# Exploring a minibinder for a bacterial DUF427 protein

The surface this binder covers is a patchwork of strands and loops on a bacterial DUF427 domain-containing protein. Tyrosines, a tryptophan and a histidine lie among prolines, small side chains and acidic groups.

Target: MTERQVLQPSAAHPITIAPTGRRVTVTVGGAIIAQTDDALTLQESTYPAVQYIPRADVVWETLTRSATTTYCPYKGEANYYHVGGVEDAVWTYEQPYPAVAEIAGHLAFYPQGADIGLA

Starting minibinder, 68 residues: MSMREVFEKFLKENFKEKYEIVEDNGILFASSNGITIAIAAEDKDGDYWVYVPKGAEPKYSVLRKLKR

Folding the sequences together gives this model.
């Protein structure tokens, strides 16, 4: 949407993205639903770090597309999936803004809906 | 009303906790206990906007236009 406010990361609201450098495994009810050596760690402002997992490394049969969308002026529009009976527990930015372009094609998991382990 | 005055009105109406406001390059950041609770900015048309993040998980965040 061209009419929505867009903000750029800055010293007051930094966003960094870097390779996680460790294997990330996501499990729900004891079943692996994603596993990758190619995760990205996104660090935003004072918030906890988020693991972004390549969509190719996700077990898509476990996810259901949600109608929910949200908007971040720094990252763009987020789309959601349900997993393991938990609504909107997975999000993605299908067309991330340039400042965070690296997370295109990646999914992030809400930790109350999935167990996220780094090896 | 100035952007700061509009933003302060929004904060009083929507937040109960104590907050501080700082400005950085024309953008206003409200924080409580070292955590940003709201960000206000003016767009190119002169309209004021507020973004309310809800942490690292975007599910509950809000962006809305402020009334002048």
């Amino acid at each position: 949407m061209t009419e929505r406010q867009v903000l750029q990361p800055s010293a007051a609201h930094p966003i960094t993205i870097a390779p996680t450098g460790r294997r990330v495994t996501v499990t729900v009810g004891g079943a692996i639903i994603a596993q990758t050596d190619d995760a990205l760690t996104l660090q935003e402002s004072t918030y906890p770090a988020v693991q972004y997992i390549p969509r190719a490394d996700v077990v898509w049969e476990t996810l259901t597309r949600s109608a929910t969308t949200t908007y971040c002026p720094y990252k763009g529009e987020a789309n959601y999936y349900h997993v393991g009976g938990v609504e909107d527990a997975v999000w993605t930015y299908e067309q991330p803004y340039p400042a965070v372009a690296e997370i295109a094609g990646h999914l992030a998991f809400y930790p109350q809906g999935a167990d996220i382990g780094l090896a | 009303m100035s952007m700061r005055e509009v933003f302060e009105k929004f904060l009083k109406e929507n937040f109960k906790e104590k907050y501080e406001i700082v400005e950085d390059n024309g953008i206003l950041f409200a924080s409580s206990n070292g955590i940003t609770i709201a960000i206000a900015a003016e767009d190119k048309d002169g309209d004021y906007w507020v973004y309310v993040p809800k942490g690292a998980e975007p599910k509950y965040s809000v962006l809305r236009k402020l009334k002048r």

Every structure and outcome here is computed rather than measured, so treat each as a plausible prediction that no experiment has checked. All swaps are in the binder.

## Asp24Val

Q: Asp24, in the binder's first strand, rests against target Ala12. What does valine do here?

A: Predicted affinity falls sharply. The mutant cannot be placed reliably on the target, which may mean this spot needs a polar side chain.

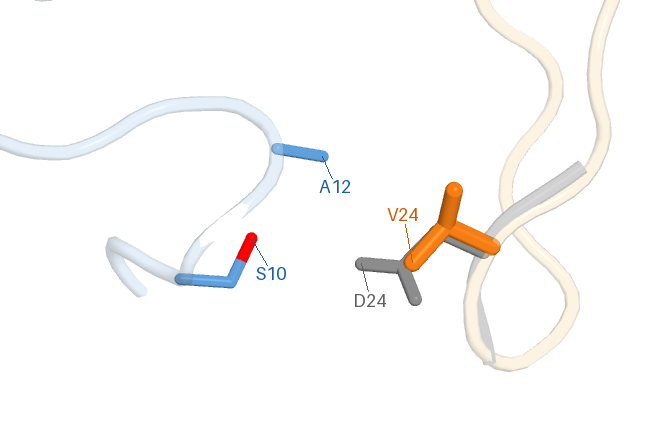
Asp24Val overlaid on the earlier pose near target Ser10 and Ala12, with the old side chain gray, the new one orange and target residues blue. Each close-up shows one of several predicted models, with close polar atoms joined by dashes; the text follows the consensus of the predictions, so the two can differ.

## Glu57Arg

Q: Loop residue Glu57 lies against target Trp91 and Tyr110. What if arginine reverses its charge?

A: The mutant is expected to be a much weaker binder. With no dependable pose, there are no contacts to explain why.

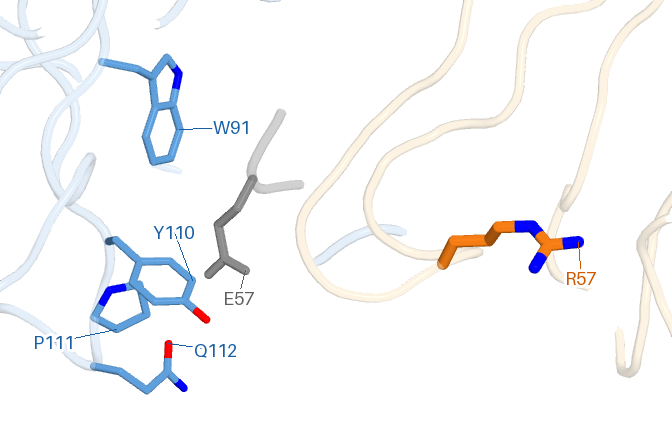
Glu57Arg overlaid on the earlier pose, with target Trp91, Tyr110, Pro111 and Gln112.

## Ile39Val/Asp43Ser/Tyr51Asp/Ala56Leu

Q: Ile39 meets target His13 and Tyr74, and Tyr51 meets target Pro73 and Tyr74. Asp43 and Ala56 only graze the surface. How do these four swaps fare?

A: This mutant is predicted to bind far worse, and its placement is uncertain. Trading Tyr51's ring for a charge could be costly, but no swap is isolated.

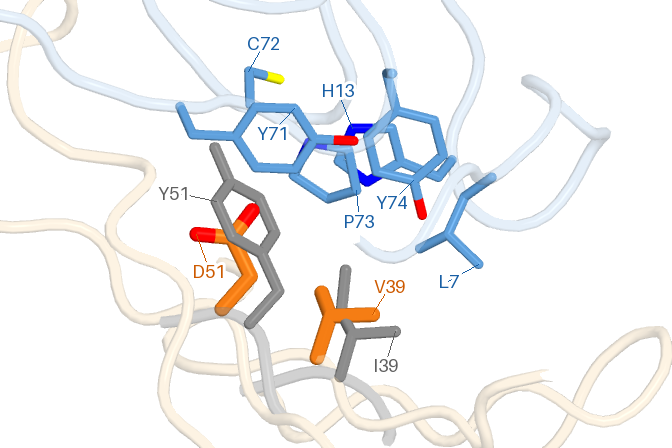
Tyr51Asp and Ile39Val, with target residues including His13, Pro73 and Tyr74.

## Ala56Gly

Q: Loop residue Ala56 brushes target Tyr47, Pro48, Val50 and Trp91. What happens without its methyl group?

A: Predicted affinity rises sharply, making this the best design so far. Gly56 itself makes little contact, but target Tyr47 gains packing from binder Ile35 and a backbone hydrogen bond from binder Thr36. Binder Trp49 reaches target Glu3, while Glu57 leaves target Trp91. Glycine's flexibility may let the neighboring strand settle closer.

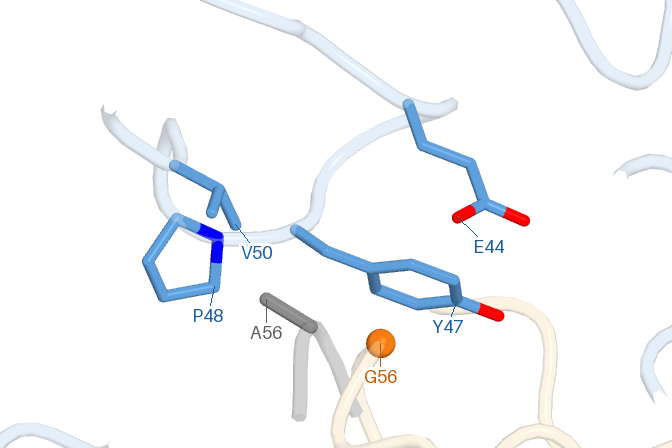
Ala56Gly, with target Glu44, Tyr47, Pro48 and Val50.

## Pro58Thr

Q: Pro58, in the same loop, sits against target Trp91. How does threonine compare?

A: It is predicted to bind much worse. Thr58 meets target Pro48 instead, the binder shifts, and its Ile39 loses target Tyr74. Proline's rigid ring probably helps shape the loop.

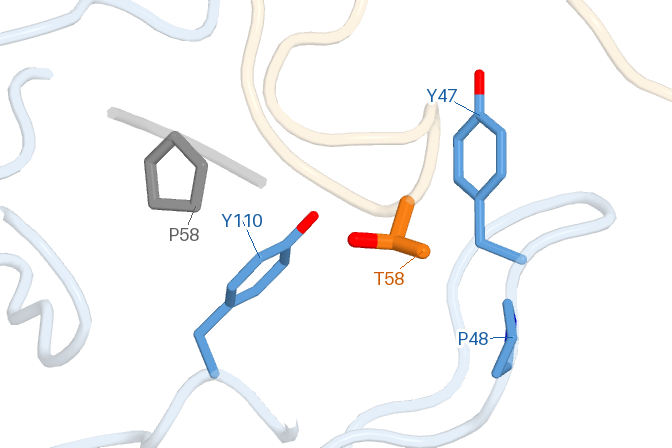
Pro58Thr, with the old binder overlaid on the new pose near target Tyr47, Pro48 and Tyr110.

## Pro58Met

Q: What if Pro58, beside target Trp91, becomes a long, nonpolar methionine?

A: Predicted affinity falls steeply. The pose shifts, Met58 lands on target Glu44 and Tyr47, and binder Ile39 loses target His13. Hydrophobicity alone seems no substitute for proline's shape.

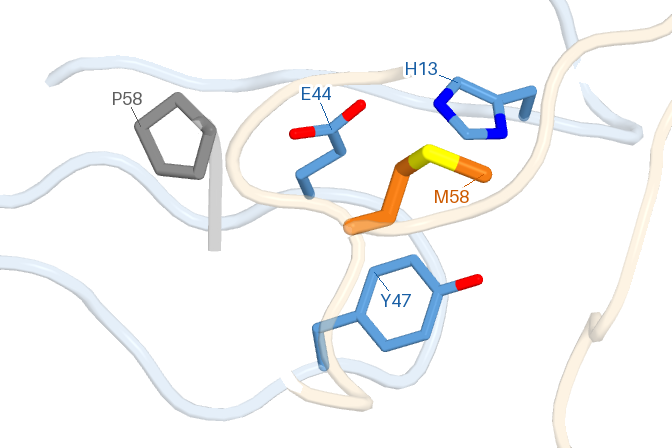
Pro58Met, with the old binder overlaid on the new pose near target His13, Glu44 and Tyr47.

## Phe29Thr

Q: Phe29, in the second strand, covers target Ala12 and His13. What does the smaller threonine do?

A: A much weaker binder is expected. Thr29 makes no lasting target contact, and binder Ile35 loses target Tyr47. Threonine is probably too short to fill the ring's space.

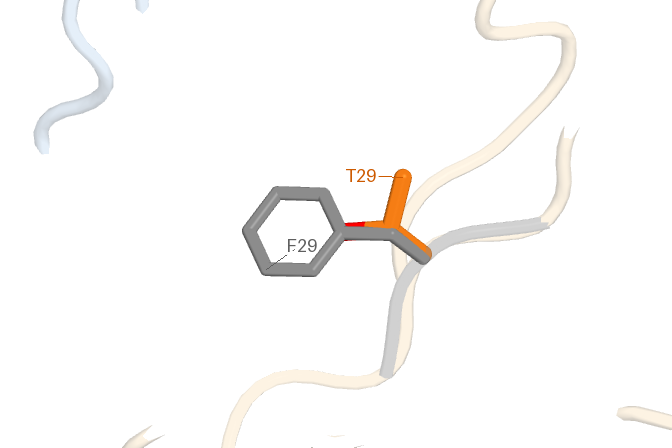
Phe29Thr, with the old binder overlaid on the new pose and no target residue close enough to draw.

## Gly55Phe

Q: Loop residue Gly55 skims target Tyr47 and Pro48. What comes of adding a phenylalanine ring?

A: The mutant is predicted to bind better, so Gly55Phe joins Ala56Gly in the best design so far. Phe55 lies against target Tyr47. This aromatic contact apparently outweighs binder Trp49 letting go of target Glu3 and Gln5.

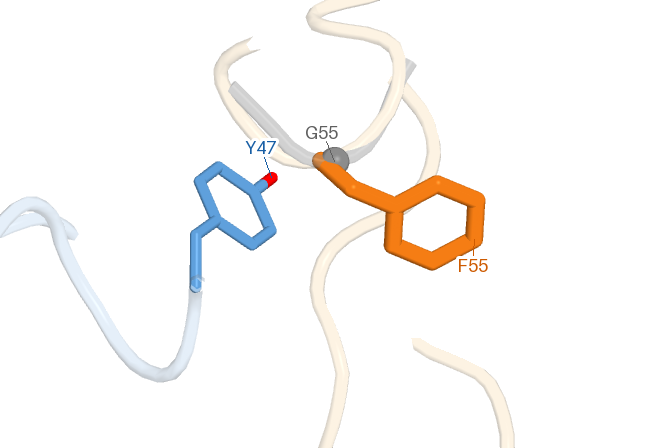
Gly55Phe, with target Tyr47.

## Thr36Ile

Q: Thr36, in the third strand, makes a backbone hydrogen bond to target Tyr47. How does isoleucine fare?

A: Predicted affinity falls a long way. Ile36 keeps the bond and adds contact with target His13, while binder Lys59 loses its packing against target Asp88. These modest changes do not readily explain so large a drop.

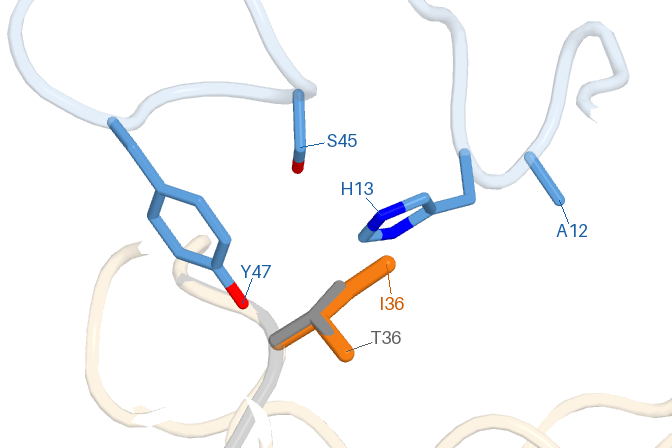
Thr36Ile, with target Ala12, His13, Ser45 and Tyr47.

## Lys54Tyr

Q: Loop residue Lys54 has no regular partner on the target. What does tyrosine bring?

A: Predicted affinity is essentially unchanged, and the swap is not kept. Tyr54 finds no partner either, which likely explains the flat result.

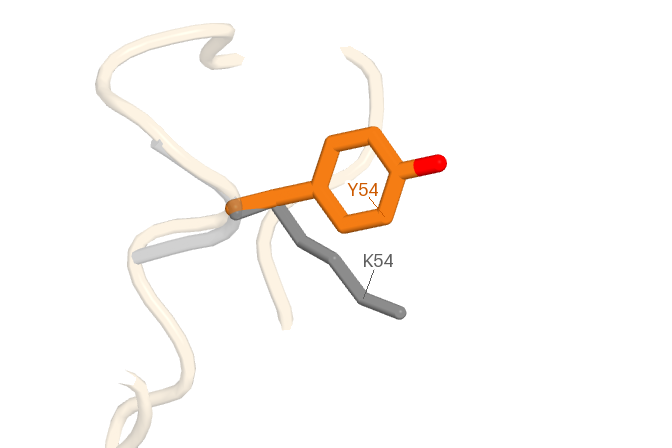
Lys54Tyr, with no target residue near enough to show.

## Lys59Leu

Q: Loop residue Lys59 lies against target Tyr80, Asp88 and Tyr110. It makes backbone hydrogen bonds to both tyrosines and also bonds to the backbone of target Glu87. What happens with leucine?

A: The mutant is expected to be a far weaker binder. Leu59 trades that network for contact with target Trp91, and the pose shifts. Leucine lacks the reach and positive charge that appear to suit this acidic loop.

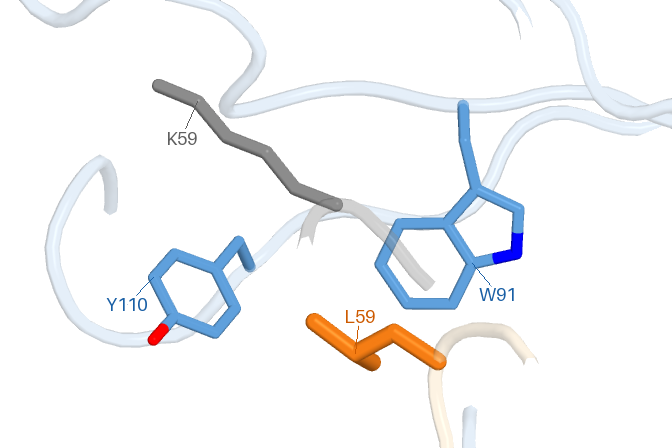
Lys59Leu, with the old binder overlaid on the new pose near target Trp91 and Tyr110.

## Glu42Phe

Q: Glu42, in the third strand, just reaches target Gln5. What does phenylalanine change?

A: Predicted affinity falls sharply. Phe42 makes a backbone hydrogen bond to target Gln5, but the binder shifts, pulling its Ile39 off target His13 and its Tyr51 off target Cys72 and Tyr74. The lost packing probably outweighs the new bond.

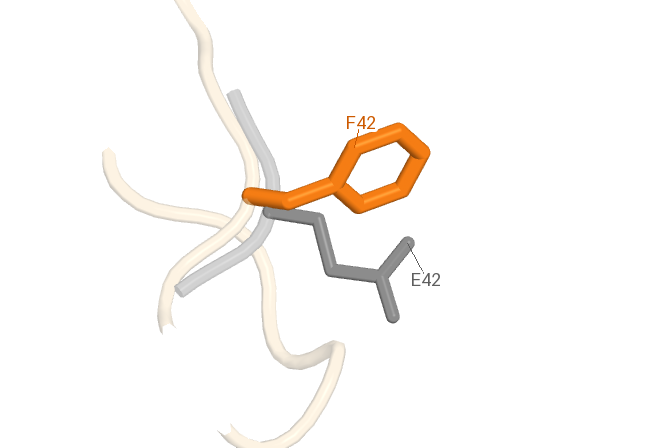
Glu42Phe, with no target residue within drawing range.

## Phe10Tyr

Q: Phe10, in the binder's helix, makes no sustained target contact. What does an added hydroxyl do?

A: The mutant is predicted to bind far worse. Tyr10 does not engage the target either, so contacts offer no explanation, though the hydroxyl might disturb the binder's own fold.

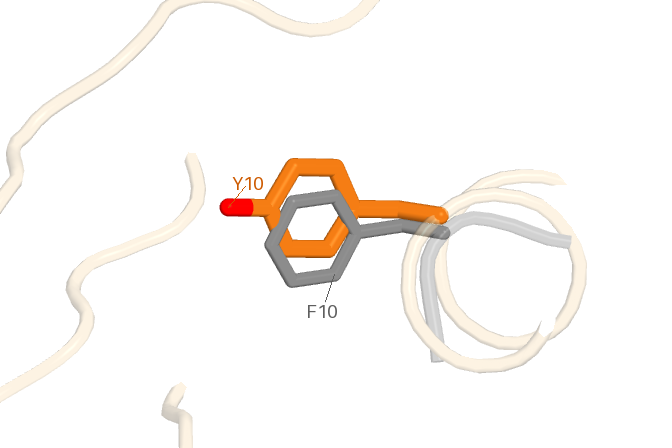
Phe10Tyr, with no target residue close enough to appear.

## Asp43Asn

Q: Asp43, in the third strand, lightly touches target Gln5. What if it becomes neutral asparagine?

A: Predicted affinity falls steeply. Asn43 gains a backbone hydrogen bond to target Gln5, and binder Trp49 regains contact with that glutamine. These gains leave the drop unexplained.

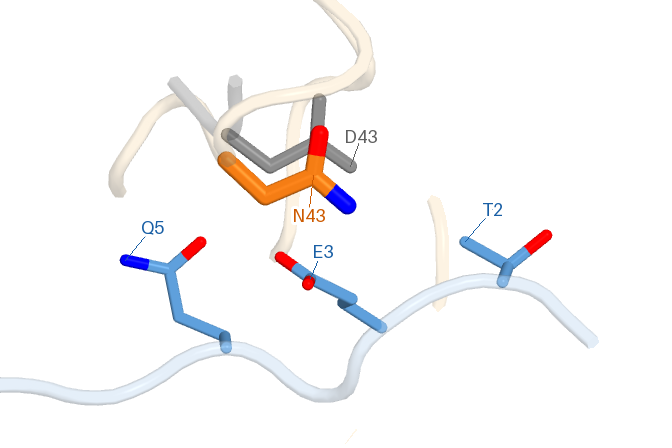
Asp43Asn, with target Thr2, Glu3 and Gln5.

## Phe15Tyr/Asp24Glu/Phe29Tyr/Phe55Asn

Q: Binder Asp24 now hydrogen-bonds to target Ser10, Phe29 covers target Ala12 and His13, and Phe55 meets target Tyr47. Loop residue Phe15 has no firm target contact. What if all four change?

A: A much weaker binder is predicted. Glu24 adds hydrogen bonds to the backbone of target Ala11 and Ala12, but Tyr29 loses target His13, Asn55 loses target Tyr47, and the pose shifts. Lost aromatic packing may dominate, though the swaps cannot be separated.

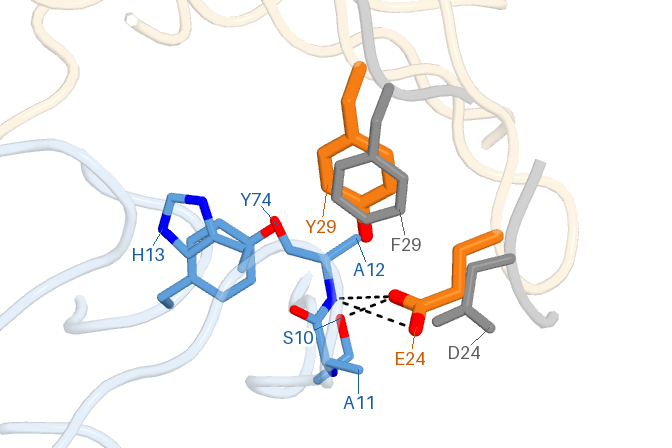
Asp24Glu and Phe29Tyr, with target Ser10, Ala11, Ala12, His13 and Tyr74.

## Asp24Tyr/Ile35Thr/Gly56Val/Pro58Ile

Q: Binder Asp24 touches target Ser10 and Ala12, Ile35 rests on target Tyr47 with Gly56 nearby, and Pro58 meets target Thr70 and Trp91. How does this combination do?

A: It is predicted to bind far worse. The binder adopts a different pose, with Tyr24 hydrogen-bonding to target Arg4 and Glu77 and the other new residues making little or no contact. Changing several anchors together probably undoes the original fit.

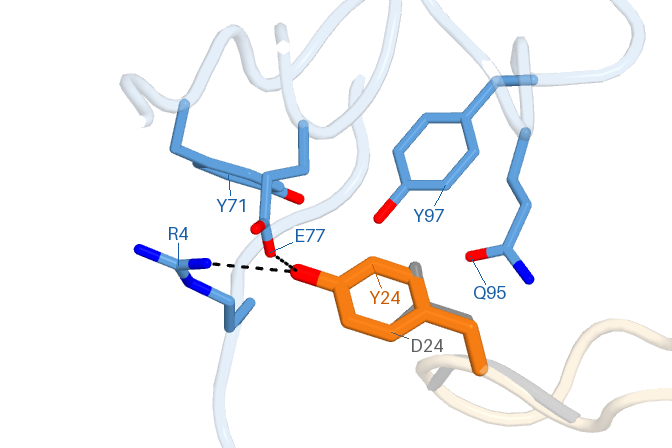
Asp24Tyr, with the old binder overlaid on the new pose near target residues including Arg4, Glu77 and Tyr97.

## Thr36Tyr/Ile39Glu/Tyr48Leu/Gly56Ala

Q: Binder Thr36 bonds to target Tyr47, Gly56 grazes it, and Ile39 meets target His13 and Tyr74. Binder Tyr48 has no consistent target contact. What follows from swapping all four?

A: Predicted affinity falls sharply, and no reliable pose emerges. Charge at a nonpolar contact and the loss of Gly56 are both plausible causes.

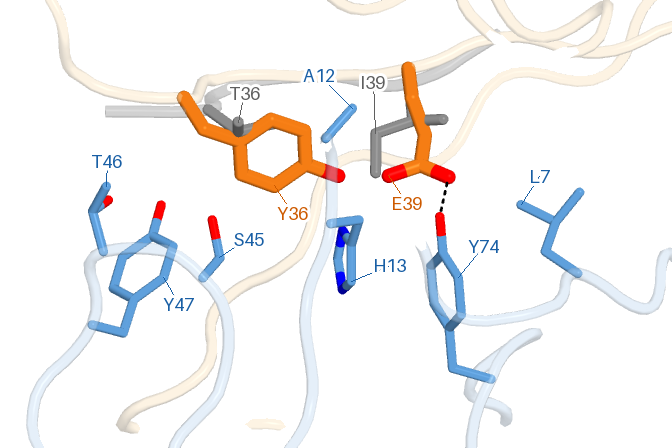
Thr36Tyr and Ile39Glu, with target residues including His13, Tyr47 and Tyr74.

## Asp24Glu/Thr36Ile/Ala41Phe/Glu57Ser

Q: Binder Asp24 bonds to target Ser10, and Thr36 to target Tyr47. Ala41, in the third strand, skims target Gln5 and Leu7, while Glu57 rests on target Tyr110. What do these swaps do together?

A: Predicted affinity rises, and all four are kept. The longer Glu24 adds hydrogen bonds to the backbone of target Ala11 and Ala12, Ile36 meets target His13, and Phe41 covers target Gln5 and Leu7. Ser57 largely releases target Tyr110.

A closer fit along the target's N-terminal loop may be responsible, but no single swap can take the credit. Context evidently matters, since Thr36Ile alone sharply lowers predicted affinity.

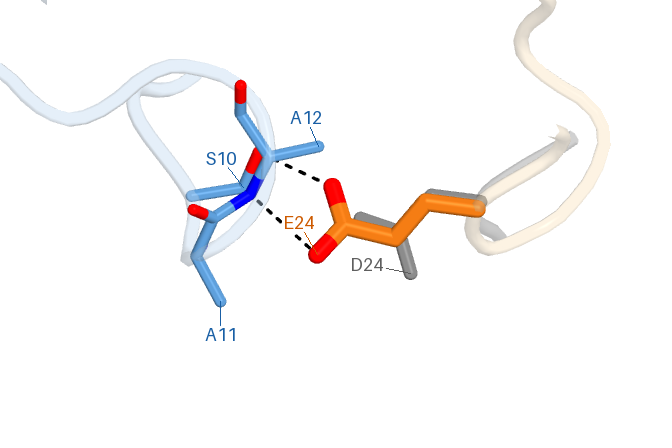
Asp24Glu, with target Ser10, Ala11 and Ala12.

## Asp24Glu/Thr36Ile/Ala41Phe/Gly55Phe/Ala56Gly/Glu57Ser

The best design overall carries these six swaps. Its interface is modelled with confidence, and it is expected to be a much stronger binder than the starting design.

Final sequence: MSMREVFEKFLKENFKEKYEIVEENGILFASSNGIIIAIAFEDKDGDYWVYVPKFGSPKYSVLRKLKR

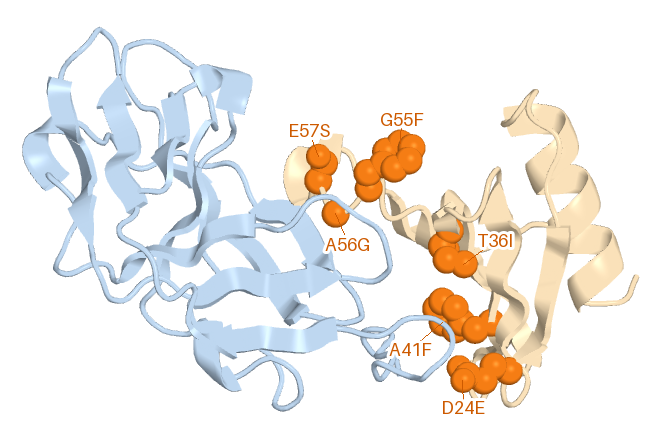
The final complex, with the target pale blue, the binder pale orange and side chains that differ from the start as orange spheres.

## What this target wants from a binder

Along the target's N-terminal loop, the predictions favor an acidic hydrogen-bond acceptor at binder position 24, facing target Ser10 to Ala12. Nonpolar side chains do the rest: binder Phe29 and Ile39 against target His13 and, in the final combination, Ile36 beside them and Phe41 over target Gln5 and Leu7.

Aromatic rings appear to suit the target's tyrosine-bearing loops, with binder Tyr51 on target Cys72 to Tyr74, and binder Phe55 joining Ile35 and Pro53 around target Tyr47. Further along the binder's loop, the predictions favor flexible Gly56, rigid Pro58 against target Trp91, and positive Lys59, which ends up in a salt bridge with target Asp88.

They disfavor shrinking binder Phe29, making position 24 or 59 nonpolar, and replacing Pro58. Extra backbone bonds to target Gln5 are a poor guide, often arriving with a shifted pose and lost packing. Even mild swaps such as Phe10Tyr and Asp43Asn can carry a large predicted cost.